The target is the ferredoxin subunit of a 3-phenylpropionate/cinnamic acid dioxygenase from Planctomycetota, and the sequence used here may represent a single domain of the protein.

Target sequence: MEGYELVAKESEFEQDGRKEVIVDDVPVLLIKQDGKYYAIEDVCSHDGQPLTDGPIENCQITCPRHGAKFDLATGAALCMPATEGIPTYDIKIEAGEIWLCEN

The binder is a nanobody (VHH), with both chains numbered sequentially rather than by an antibody scheme.

Starting design: QVQLQESGGGLVQAGGSLRLSCKASGITFSSYLSTWYRQAPGKERELVALITSSGRTRTVDSVKGRFTISRDNVQNTVYLEMNNLKPEDTAVYYCNAWLVLINLRYWGQGTQVTVSS

Modelled complex:
């Protein structure tokens, strides 16, 4: 796939969960929630630290250090202290393989 | 020992331009995710721009079209070209190098940029 990188297999996500992956040397958090996949750049727009361990509730991830919340589908910042959203990645699933492309 | 040294900051009038430099020793920038951050007085540090090891760049919306990040692998230096500067860009600008696989980060000491109206 042009512009897409292979990051995981669907067999790694038999249940909902998350996986740290790398796309073009950028940390990306791949999330399966309620049967749907999301991929966000794992660099908090507020402090530049990972979101990896942040709680996920209602399709939102919360930065564990400052409580900034981001929408998983859009990357939008939902509350202070974050004012900038985070990038999301396009996801394609083909033959049991999960591929990501920068939006 | 690893050192990142920013330079190129200063006082400039609104609408002006500056080029920030971050020279590395002890690491090779082309193996790292390199980032510029800034911190205005009384505010939290925020992302400005990044350049990947492959050379792909990203800038945040507030500076898009005005700021450009680049890297010179021969000089082992990362740059931030800042054009059409606004008073809102006033901050200390920090260079960061991040080896993502092992979560290893290095920070520079920062350089002050002050934009007068």
């Amino acid at each position: 796939m042009e512009g897409y990188e292979l990051v995981a297999k669907e067999s790694e996500f038999e249940q909902d969960g998350r996986k740290e992956v790398i796309v073009d040397d950028v940390p990306v958090l791949l999330i399966k929630q309620d049967g749907k996949y999301y991929a966000i750049e794992d660099v908090c727009s507020h402090d530049g630290q990972p979101l990896t361990d942040g709680p996920i509730e209602n399709c939102q991830i919360t930065c564990p250090r400052h409580g900034a919340k981001f929408d998983l589908a859009t990357g939008a910042a939902l509350c202070m202290p974050a004012t900038e959203g985070i990038p999301t990645y396009d996801i394609k699933i083909e033959a049991g393989e999960i591929w990501l492309c920068e939006n | 020992q690893v050192q990142l040294q920013e330079s190129g900051g200063g006082l400039v009038q609104a609408g002006g331009s500056l080029r920030l430099s971050c020279k590395a020793s002890g690491i090779t920038f082309s193996s790292y995710l390199s980032t510029w951050y800034r911190q205005a007085p009384g505010k939290e540090r925020e992302l400005v721009a990044l350049i990947t090891s492959s050379g792909r760049t990203r800038t945040v919306d507030s500076v898009k079209g005005r700021f450009t990040i680049s890297r010179d692998n021969v000089q082992n230096t990362v740059y931030l070209e800042m054009n059409n500067l606004k008073p809102e860009d006033t901050a200390v600008y920090y260079c960061n190098a991040w080896l993502v696989l092992i979560n290893l980060r290095y920070w520079g000491q920062g350089t002050q940029v002050t934009v007068s109206s």

The site spans both strands and loops of the target. It includes nonpolar residues (Ile22, Val26, Pro27, Val43, Pro50), acidic ones (Asp24, Asp25, Glu41, Glu84, Glu102) and a largely polar loop from Ser45 to Gln49.

All structures and binding outcomes here are computational estimates, and none has been measured. Each step makes one or more swaps in the reference, the best design up to that point. The starting design, which cannot be placed reliably on the target, is the first reference.

## Step 1: position 100

The first swap puts alanine in place of Val100 in the binder's CDR3. Without a reliable starting pose, the valine has no assignable contacts. The variant outperforms the start in silico and becomes the reference. Ala100 rests against the target's Pro27, suggesting that a small methyl side chain lets the loop settle close to this nonpolar surface.

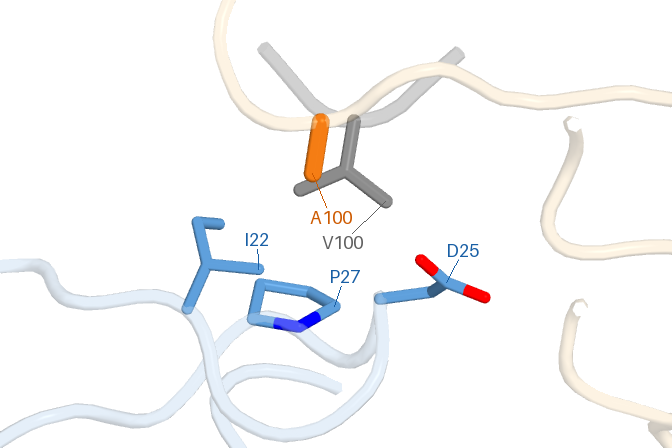
Alanine in place of Val100 near the target's Ile22, Asp25 and Pro27, with the old side chain gray, the new one orange and target residues blue. Throughout, dashed lines are the polar contacts of just the one model drawn; a bond that most other predictions lack is treated as absent in the text.

## Step 2: position 31

Aspartate goes in place of Ser31, a CDR1 residue with no consistent target contact. Predicted binding is essentially unchanged, and the reference stands. The aspartate also finds no steady partner, which probably explains why the added charge matters so little.

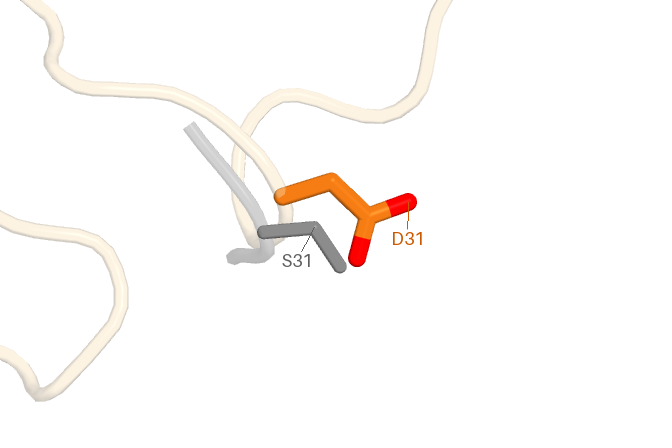
Aspartate in place of Ser31, with no target residue close enough to draw.

## Step 3: position 54

In CDR2, the variant has alanine in place of Ser54, which hydrogen-bonds to the target's Asp24. The result is a predicted loss, and the swap is dropped. No reliable pose remains. Alanine lacks the hydroxyl and offers little surface in exchange, so it may leave the loop with too little hold on Asp24.

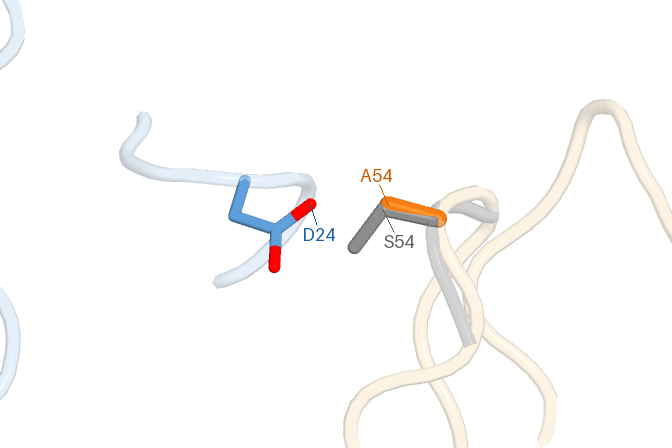
Alanine in place of Ser54, laid onto the earlier pose beside the target's Asp24.

## Step 4: positions 32 and 56

This step pairs histidine in place of Tyr32 (CDR1) with tyrosine in place of Arg56 (CDR2). Tyr32 only grazes the target's Asp25, while Arg56 forms salt bridges with Asp24 and Glu102 and lies against the latter. The pair underperforms heavily in silico and is discarded. The binding mode becomes uncertain. Removing a positive charge from an acidic patch is a plausible cause, but the two swaps cannot be separated.

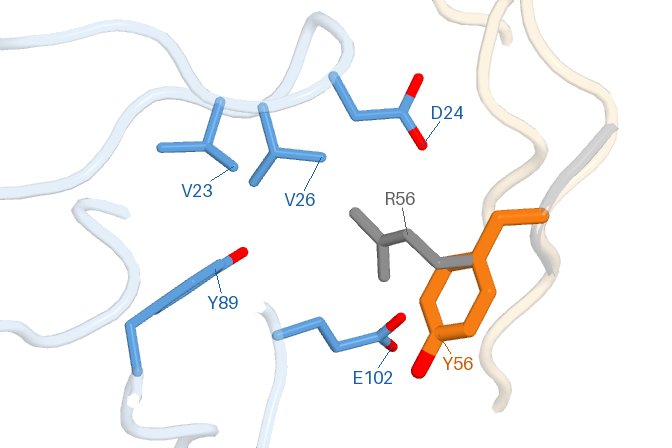
Tyrosine in place of Arg56, laid onto the earlier pose near the target's Asp24, Val26, Tyr89 and Glu102.

## Step 5: position 105

Glutamine is tried in place of Arg105, a CDR3 residue that brushes the target's Gly48. A predicted gain follows, and the variant takes over as the reference.

Gln105 hydrogen-bonds to the target's Gln49, and the pose shifts. In the binder's framework, Tyr37 also bonds to Gln49, while Leu47 makes a backbone-to-backbone hydrogen bond with His46 and packs against Gly48. The binder's Leu33 loses its packing with Val26, as does its Thr52 with Asp24 and Asp25. The shorter, neutral amide seems to let the framework settle onto the polar loop.

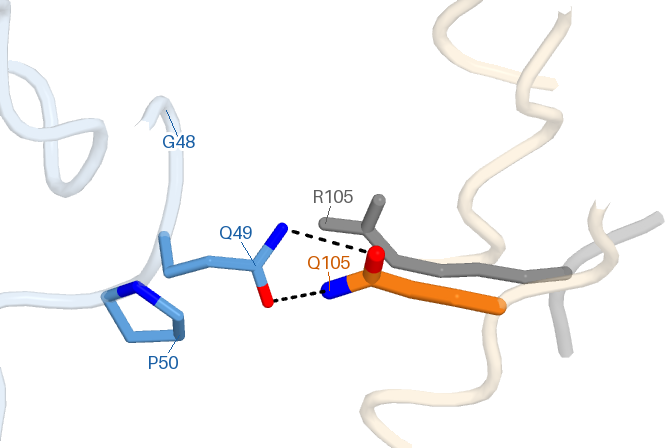
Glutamine in place of Arg105, beside the target's Gly48, Gln49 and Pro50.

## Step 6: position 58

The swap is methionine in place of Arg58. This CDR2 arginine forms a salt bridge with the target's Glu41, hydrogen-bonds to the Val43 backbone and leans on Pro87. The predicted loss is large, so arginine stays. The variant has no dependable pose. Methionine keeps a long, flexible side chain but lacks the charge and hydrogen-bond donors that this spot appears to need.

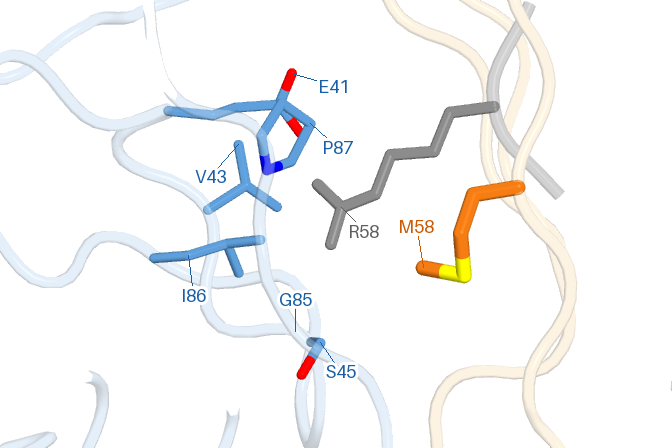
Methionine in place of Arg58, with the target's Glu41, Val43, Ser45 and Pro87.

## Step 7: position 100

Leucine is introduced in place of Ala100, which now sits against the target's Ile22 and Pro27. It underperforms the reference in silico and is not kept. Leucine retains those contacts and reaches Asp25 and Val26 as well. However, the binder loses the hydrogen bonds from Ser53 to Asp24 and from Arg58 to the Val43 backbone, along with Trp98's packing on Val43. The extra bulk probably props the interface apart.

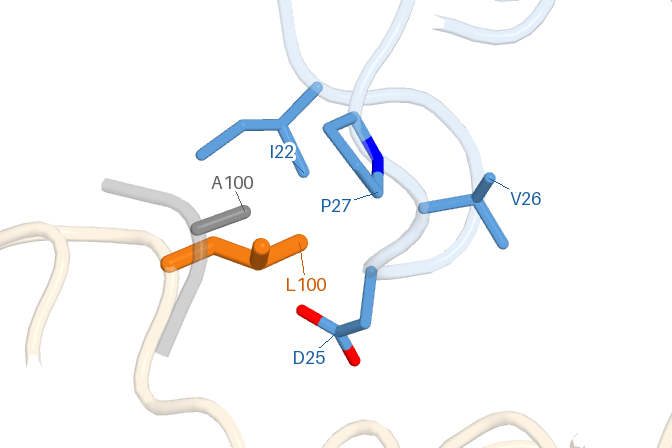
Leucine in place of Ala100, among the target's Ile22, Asp25, Val26 and Pro27.

## Step 8: position 31

Here CDR1 carries histidine in place of Ser31, which in the current pose skims the target's Asp25. The variant performs about as well as the reference in silico and does not replace it. Histidine makes the same glancing contact, apparently too slight to matter.

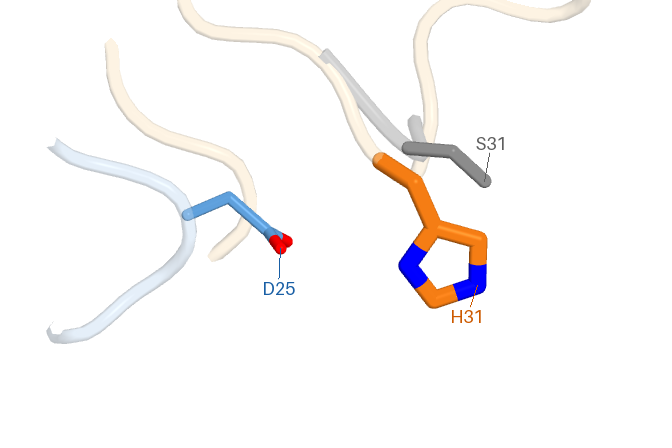
Histidine in place of Ser31, near the target's Asp25.

## Step 9: position 33

Phenylalanine goes in place of Leu33, a CDR1 residue in light contact with the target's Asp25, Val26, Pro27 and Val43. This brings a predicted loss, and leucine is retained. The ring packs against Val26, Pro27 and Val43, but the binder's Arg58 loses its hydrogen bond to the Val43 backbone. Although the chemistry suits this nonpolar patch, the rigid ring may be too large to fit without disturbing its neighbours.

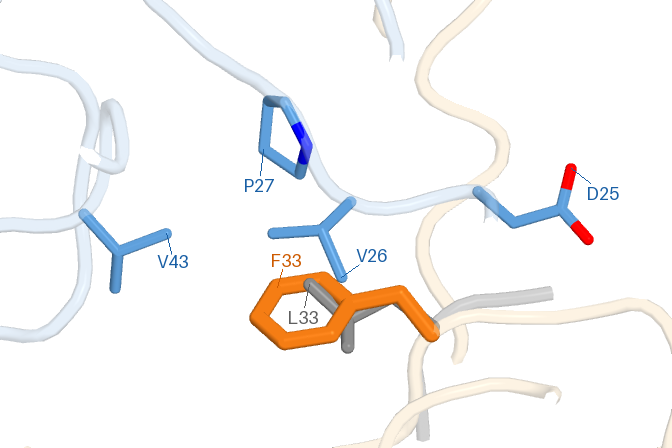
Phenylalanine in place of Leu33, facing the target's Asp25, Val26, Pro27 and Val43.

## Step 10: position 101

The variant has tyrosine in place of Leu101, which packs from CDR3 against the target's Ile22. In silico it underperforms, leaving the reference as it was. Tyrosine still meets Ile22, but the binder's Ser53 no longer bonds to Asp24 or rests on Asp25. Accommodating the ring may tilt the binder enough to loosen CDR2.

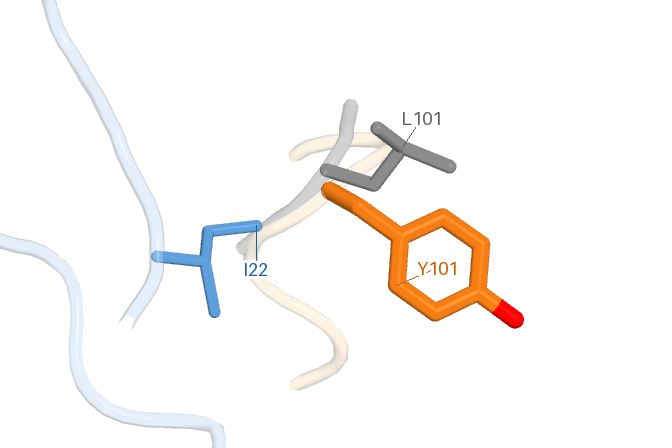
Tyrosine in place of Leu101, against the target's Ile22.

## Step 11: position 100

This swap puts tryptophan in place of Ala100, the CDR3 contact with the target's Ile22 and Pro27. A large predicted loss rules it out. The complex can no longer be modelled with confidence, most likely because the indole cannot fit a space that suits a methyl group.

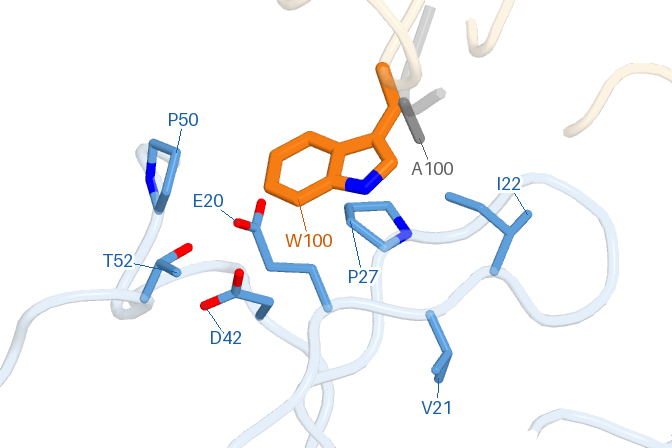
Tryptophan in place of Ala100, near the target's Glu20, Ile22, Pro27 and Pro50.

## Step 12: positions 54 and 98

Histidine in place of Ser54 is combined with aspartate in place of Trp98. The serine hydrogen-bonds to the target's Asp24, including through backbone, while the CDR3 tryptophan covers Pro27, Val43, Gln49 and Pro50. The variant underperforms by a wide margin in silico, and neither swap is carried forward. No credible pose emerges. Trading a broad aromatic surface for a small acid should be costly on a mostly nonpolar patch, though the histidine may also contribute.

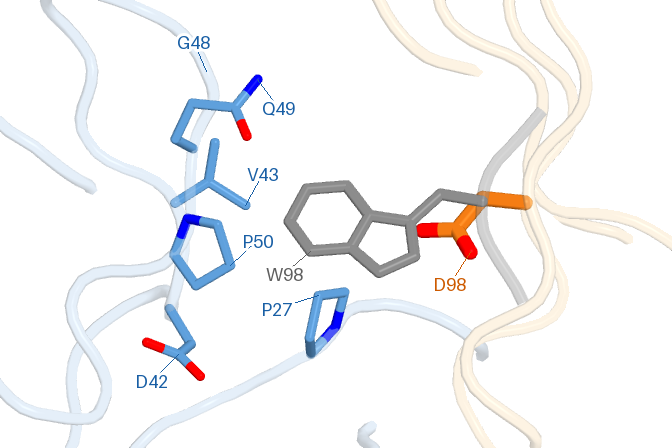
Aspartate in place of Trp98, with the target's Pro27, Val43, Gln49 and Pro50.

## Step 13: position 34

Methionine is placed in CDR1, in place of Ser34, which has no lasting contact with the target. The outcome is a predicted gain, making this the new reference. Met34 has no steady target contact either, although the binder's Leu50 now packs against the target's Val43. The contacts do not clearly explain the gain. Methionine may fill space within the nanobody and steady its binding face.

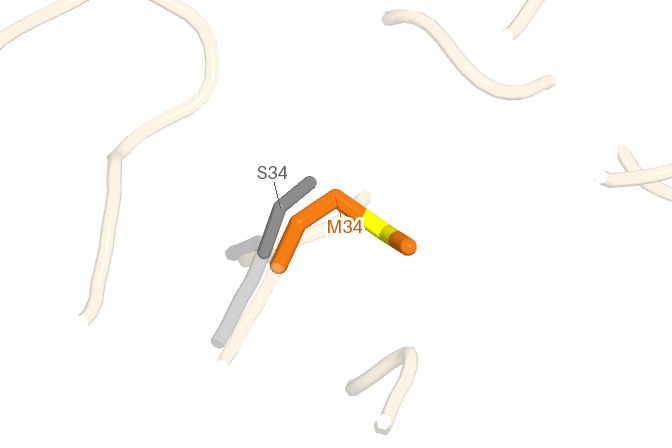
Methionine in place of Ser34, with no target residue near enough to be shown.

## Step 14: position 33

Tyrosine is tested in place of Leu33, which lightly touches the target's Asp25, Val26 and Pro27. The swap produces a large predicted loss and is set aside. The pose becomes unreliable. As with phenylalanine, the ring is probably too bulky, and tyrosine also brings a hydroxyl to a largely nonpolar patch.

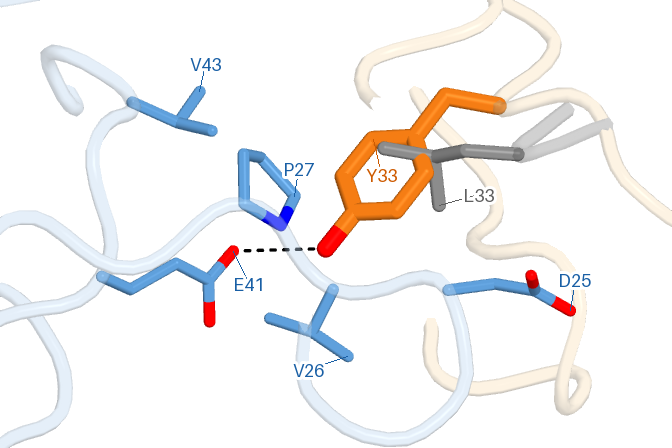
Tyrosine in place of Leu33, near the target's Asp25, Val26, Pro27, Glu41 and Val43.

## Step 15: position 100

The swap is aspartate in place of Ala100, whose methyl group meets the target's Ile22 and Pro27. This variant severely underperforms in silico, so alanine remains. No well-defined complex is predicted. Besides being larger, aspartate would press a charge against nonpolar residues and close to the target's Asp25, both likely to be unfavourable.

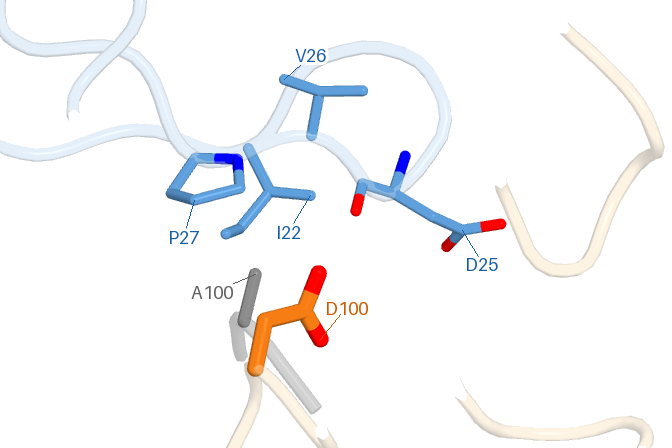
Aspartate in place of Ala100, beside the target's Ile22, Asp25, Val26 and Pro27.

## Step 16: position 101

Lysine goes in place of Leu101, CDR3's neighbouring contact with the target's Ile22. There is no appreciable predicted gain or loss, and the reference keeps leucine. Lysine still packs on Ile22, presumably through its hydrocarbon stem. The binder's Leu33 gains packing with Pro27 and its Ser53 a hydrogen bond to the Asp24 backbone, while its Val60 leaves Glu84. A flexible chain seems easier to accommodate here than tyrosine's ring.

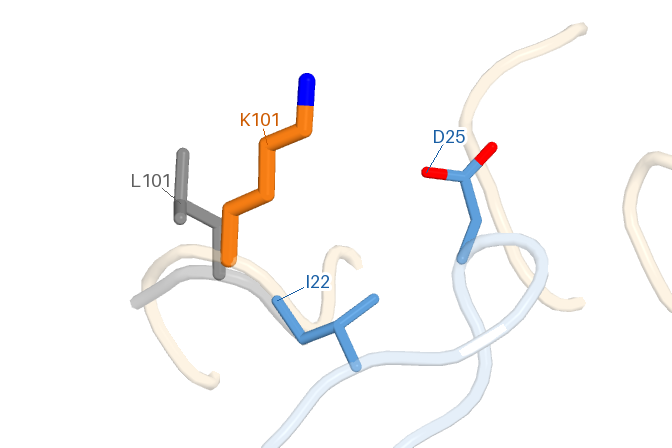
Lysine in place of Leu101, near the target's Ile22 and Asp25.

## Step 17: positions 31 and 54

This variant combines histidine in place of Ser31 with threonine in place of Ser54. Ser31 grazes the target's Asp25, and Ser54 hydrogen-bonds to Asp24. Together the swaps outperform the reference in silico, and both are adopted.

His31 now hydrogen-bonds to Asp25 and packs against it, while Thr54 meets Asp24 through packing. The binder's Ser53 gains a bond to the Asp24 backbone. Lost are Thr52's hydrogen bond to the target's Asp24 and the packing of Leu50 on Val43 and Arg56 on Glu102. The pair may fit more closely around the two aspartates. Histidine alone made no difference in an earlier reference, but threonine is not tested alone, so neither can take the credit.

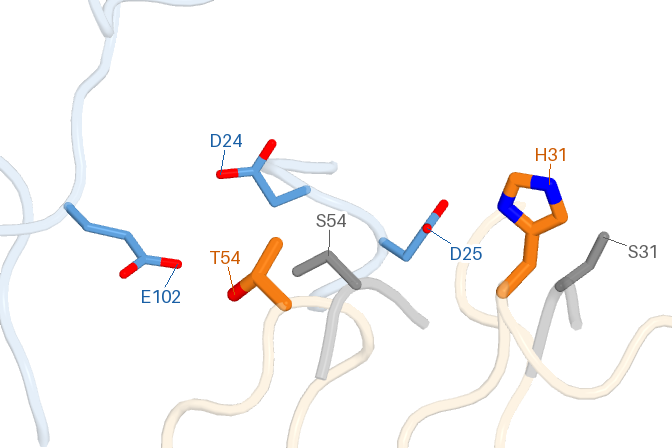
Threonine in place of Ser54 and histidine in place of Ser31, with the target's Asp24, Asp25 and Glu102.

## Step 18: position 100

Glutamine is put in place of Ala100, which still lies against the target's Ile22 and Pro27. The predicted loss is large, and the reference is unchanged. The variant cannot be placed with confidence. Since glutamine is neutral, charge alone is unlikely to account for the losses here, and limited room better fits all the residues tried.

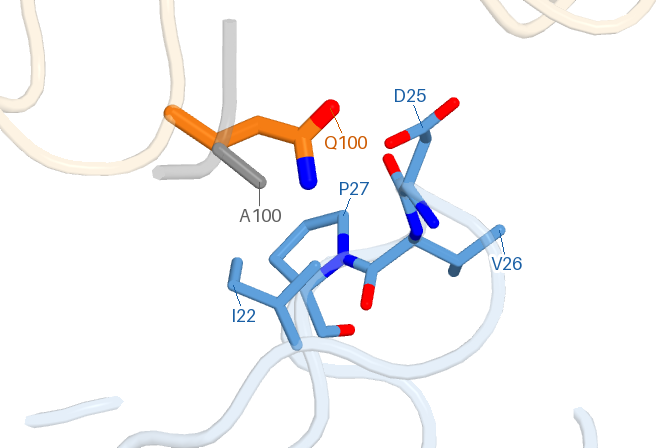
Glutamine in place of Ala100, among the target's Ile22, Asp25, Val26 and Pro27.

## Step 19: position 52

In CDR2, isoleucine goes in place of Thr52, which packs against the target's Val26. The variant outperforms the reference in silico and succeeds it. Ile52 keeps the Val26 contact, and a fully nonpolar branched side chain probably suits the valine better, especially as the threonine's bond to Asp24 was already gone.

More distant contacts also rearrange and may contribute. The binder's Tyr37 bonds to the backbone of the target's Asp47, its Leu47 packs on that same residue, and its Arg58 meets Ser45. Packing is lost between Tyr37 and the target's Gly48, Glu44 and His66, and Leu47 and Ser45.

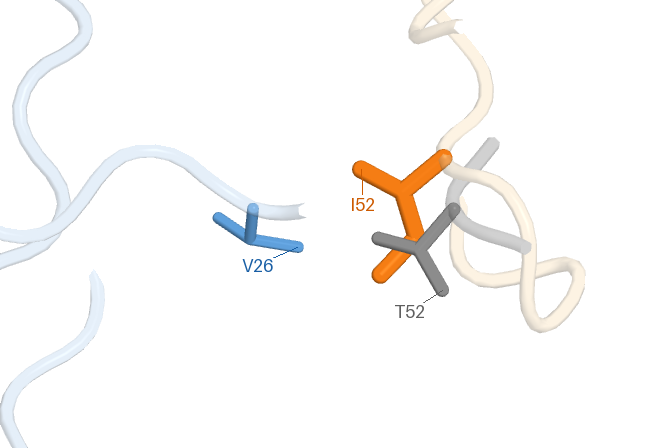
Isoleucine in place of Thr52, against the target's Val26.

## What the target asks of a binder

The best design overall comes from step 19 and carries His31, Met34, Ile52, Thr54, Ala100 and Gln105. It far outperforms the start in silico, and its interface is predicted with confidence.

Final design: QVQLQESGGGLVQAGGSLRLSCKASGITFSHYLMTWYRQAPGKERELVALIISTGRTRTVDSVKGRFTISRDNVQNTVYLEMNNLKPEDTAVYYCNAWLALINLQYWGQGTQVTVSS

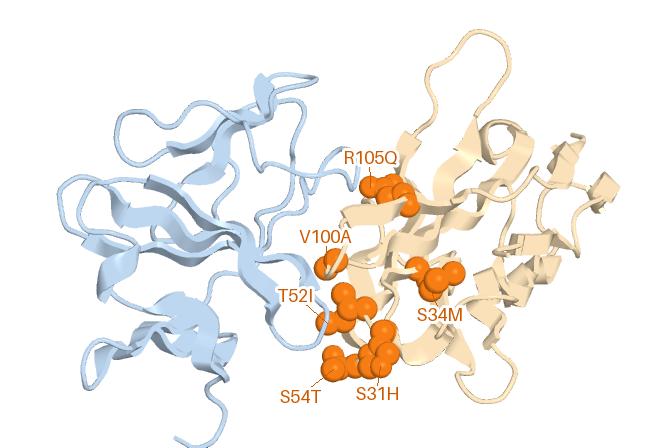
The whole final complex, with the target pale blue, the binder pale orange and the side chains that differ from the start as orange spheres.

On the target's nonpolar patch, the predictions favour a close, uncrowded fit. This means alanine at binder position 100 against Ile22 and Pro27, leucine at 33 and isoleucine at 52 against Val26. Position 101 accepts leucine or lysine beside Ile22. Trp98 supplies broad coverage of Pro27, Val43 and Pro50, although it was only changed as part of a pair.

The acidic residues call for positive charges and hydrogen-bond donors. In the final model, the binder's Arg58 bridges to Glu41 and Glu84, Arg56 to Glu41 and Glu102, and Lys64 to Glu84, with the evidence clearest for Arg58. The binder's His31 and Ser53 engage Asp25, and Ser53 also holds the Asp24 backbone. At the polar loop, neutral Gln105 is favoured, joining framework Tyr37 in bonding to the target's Gln49 while Leu47 packs nearby. Met34 appears to help indirectly.

The predictions argue against anything larger than alanine at position 100, aromatic rings at 33 or 101, alanine at 54 and loss of the arginine at 58. Added packing is not favoured when it comes at the expense of hydrogen bonds elsewhere in the interface.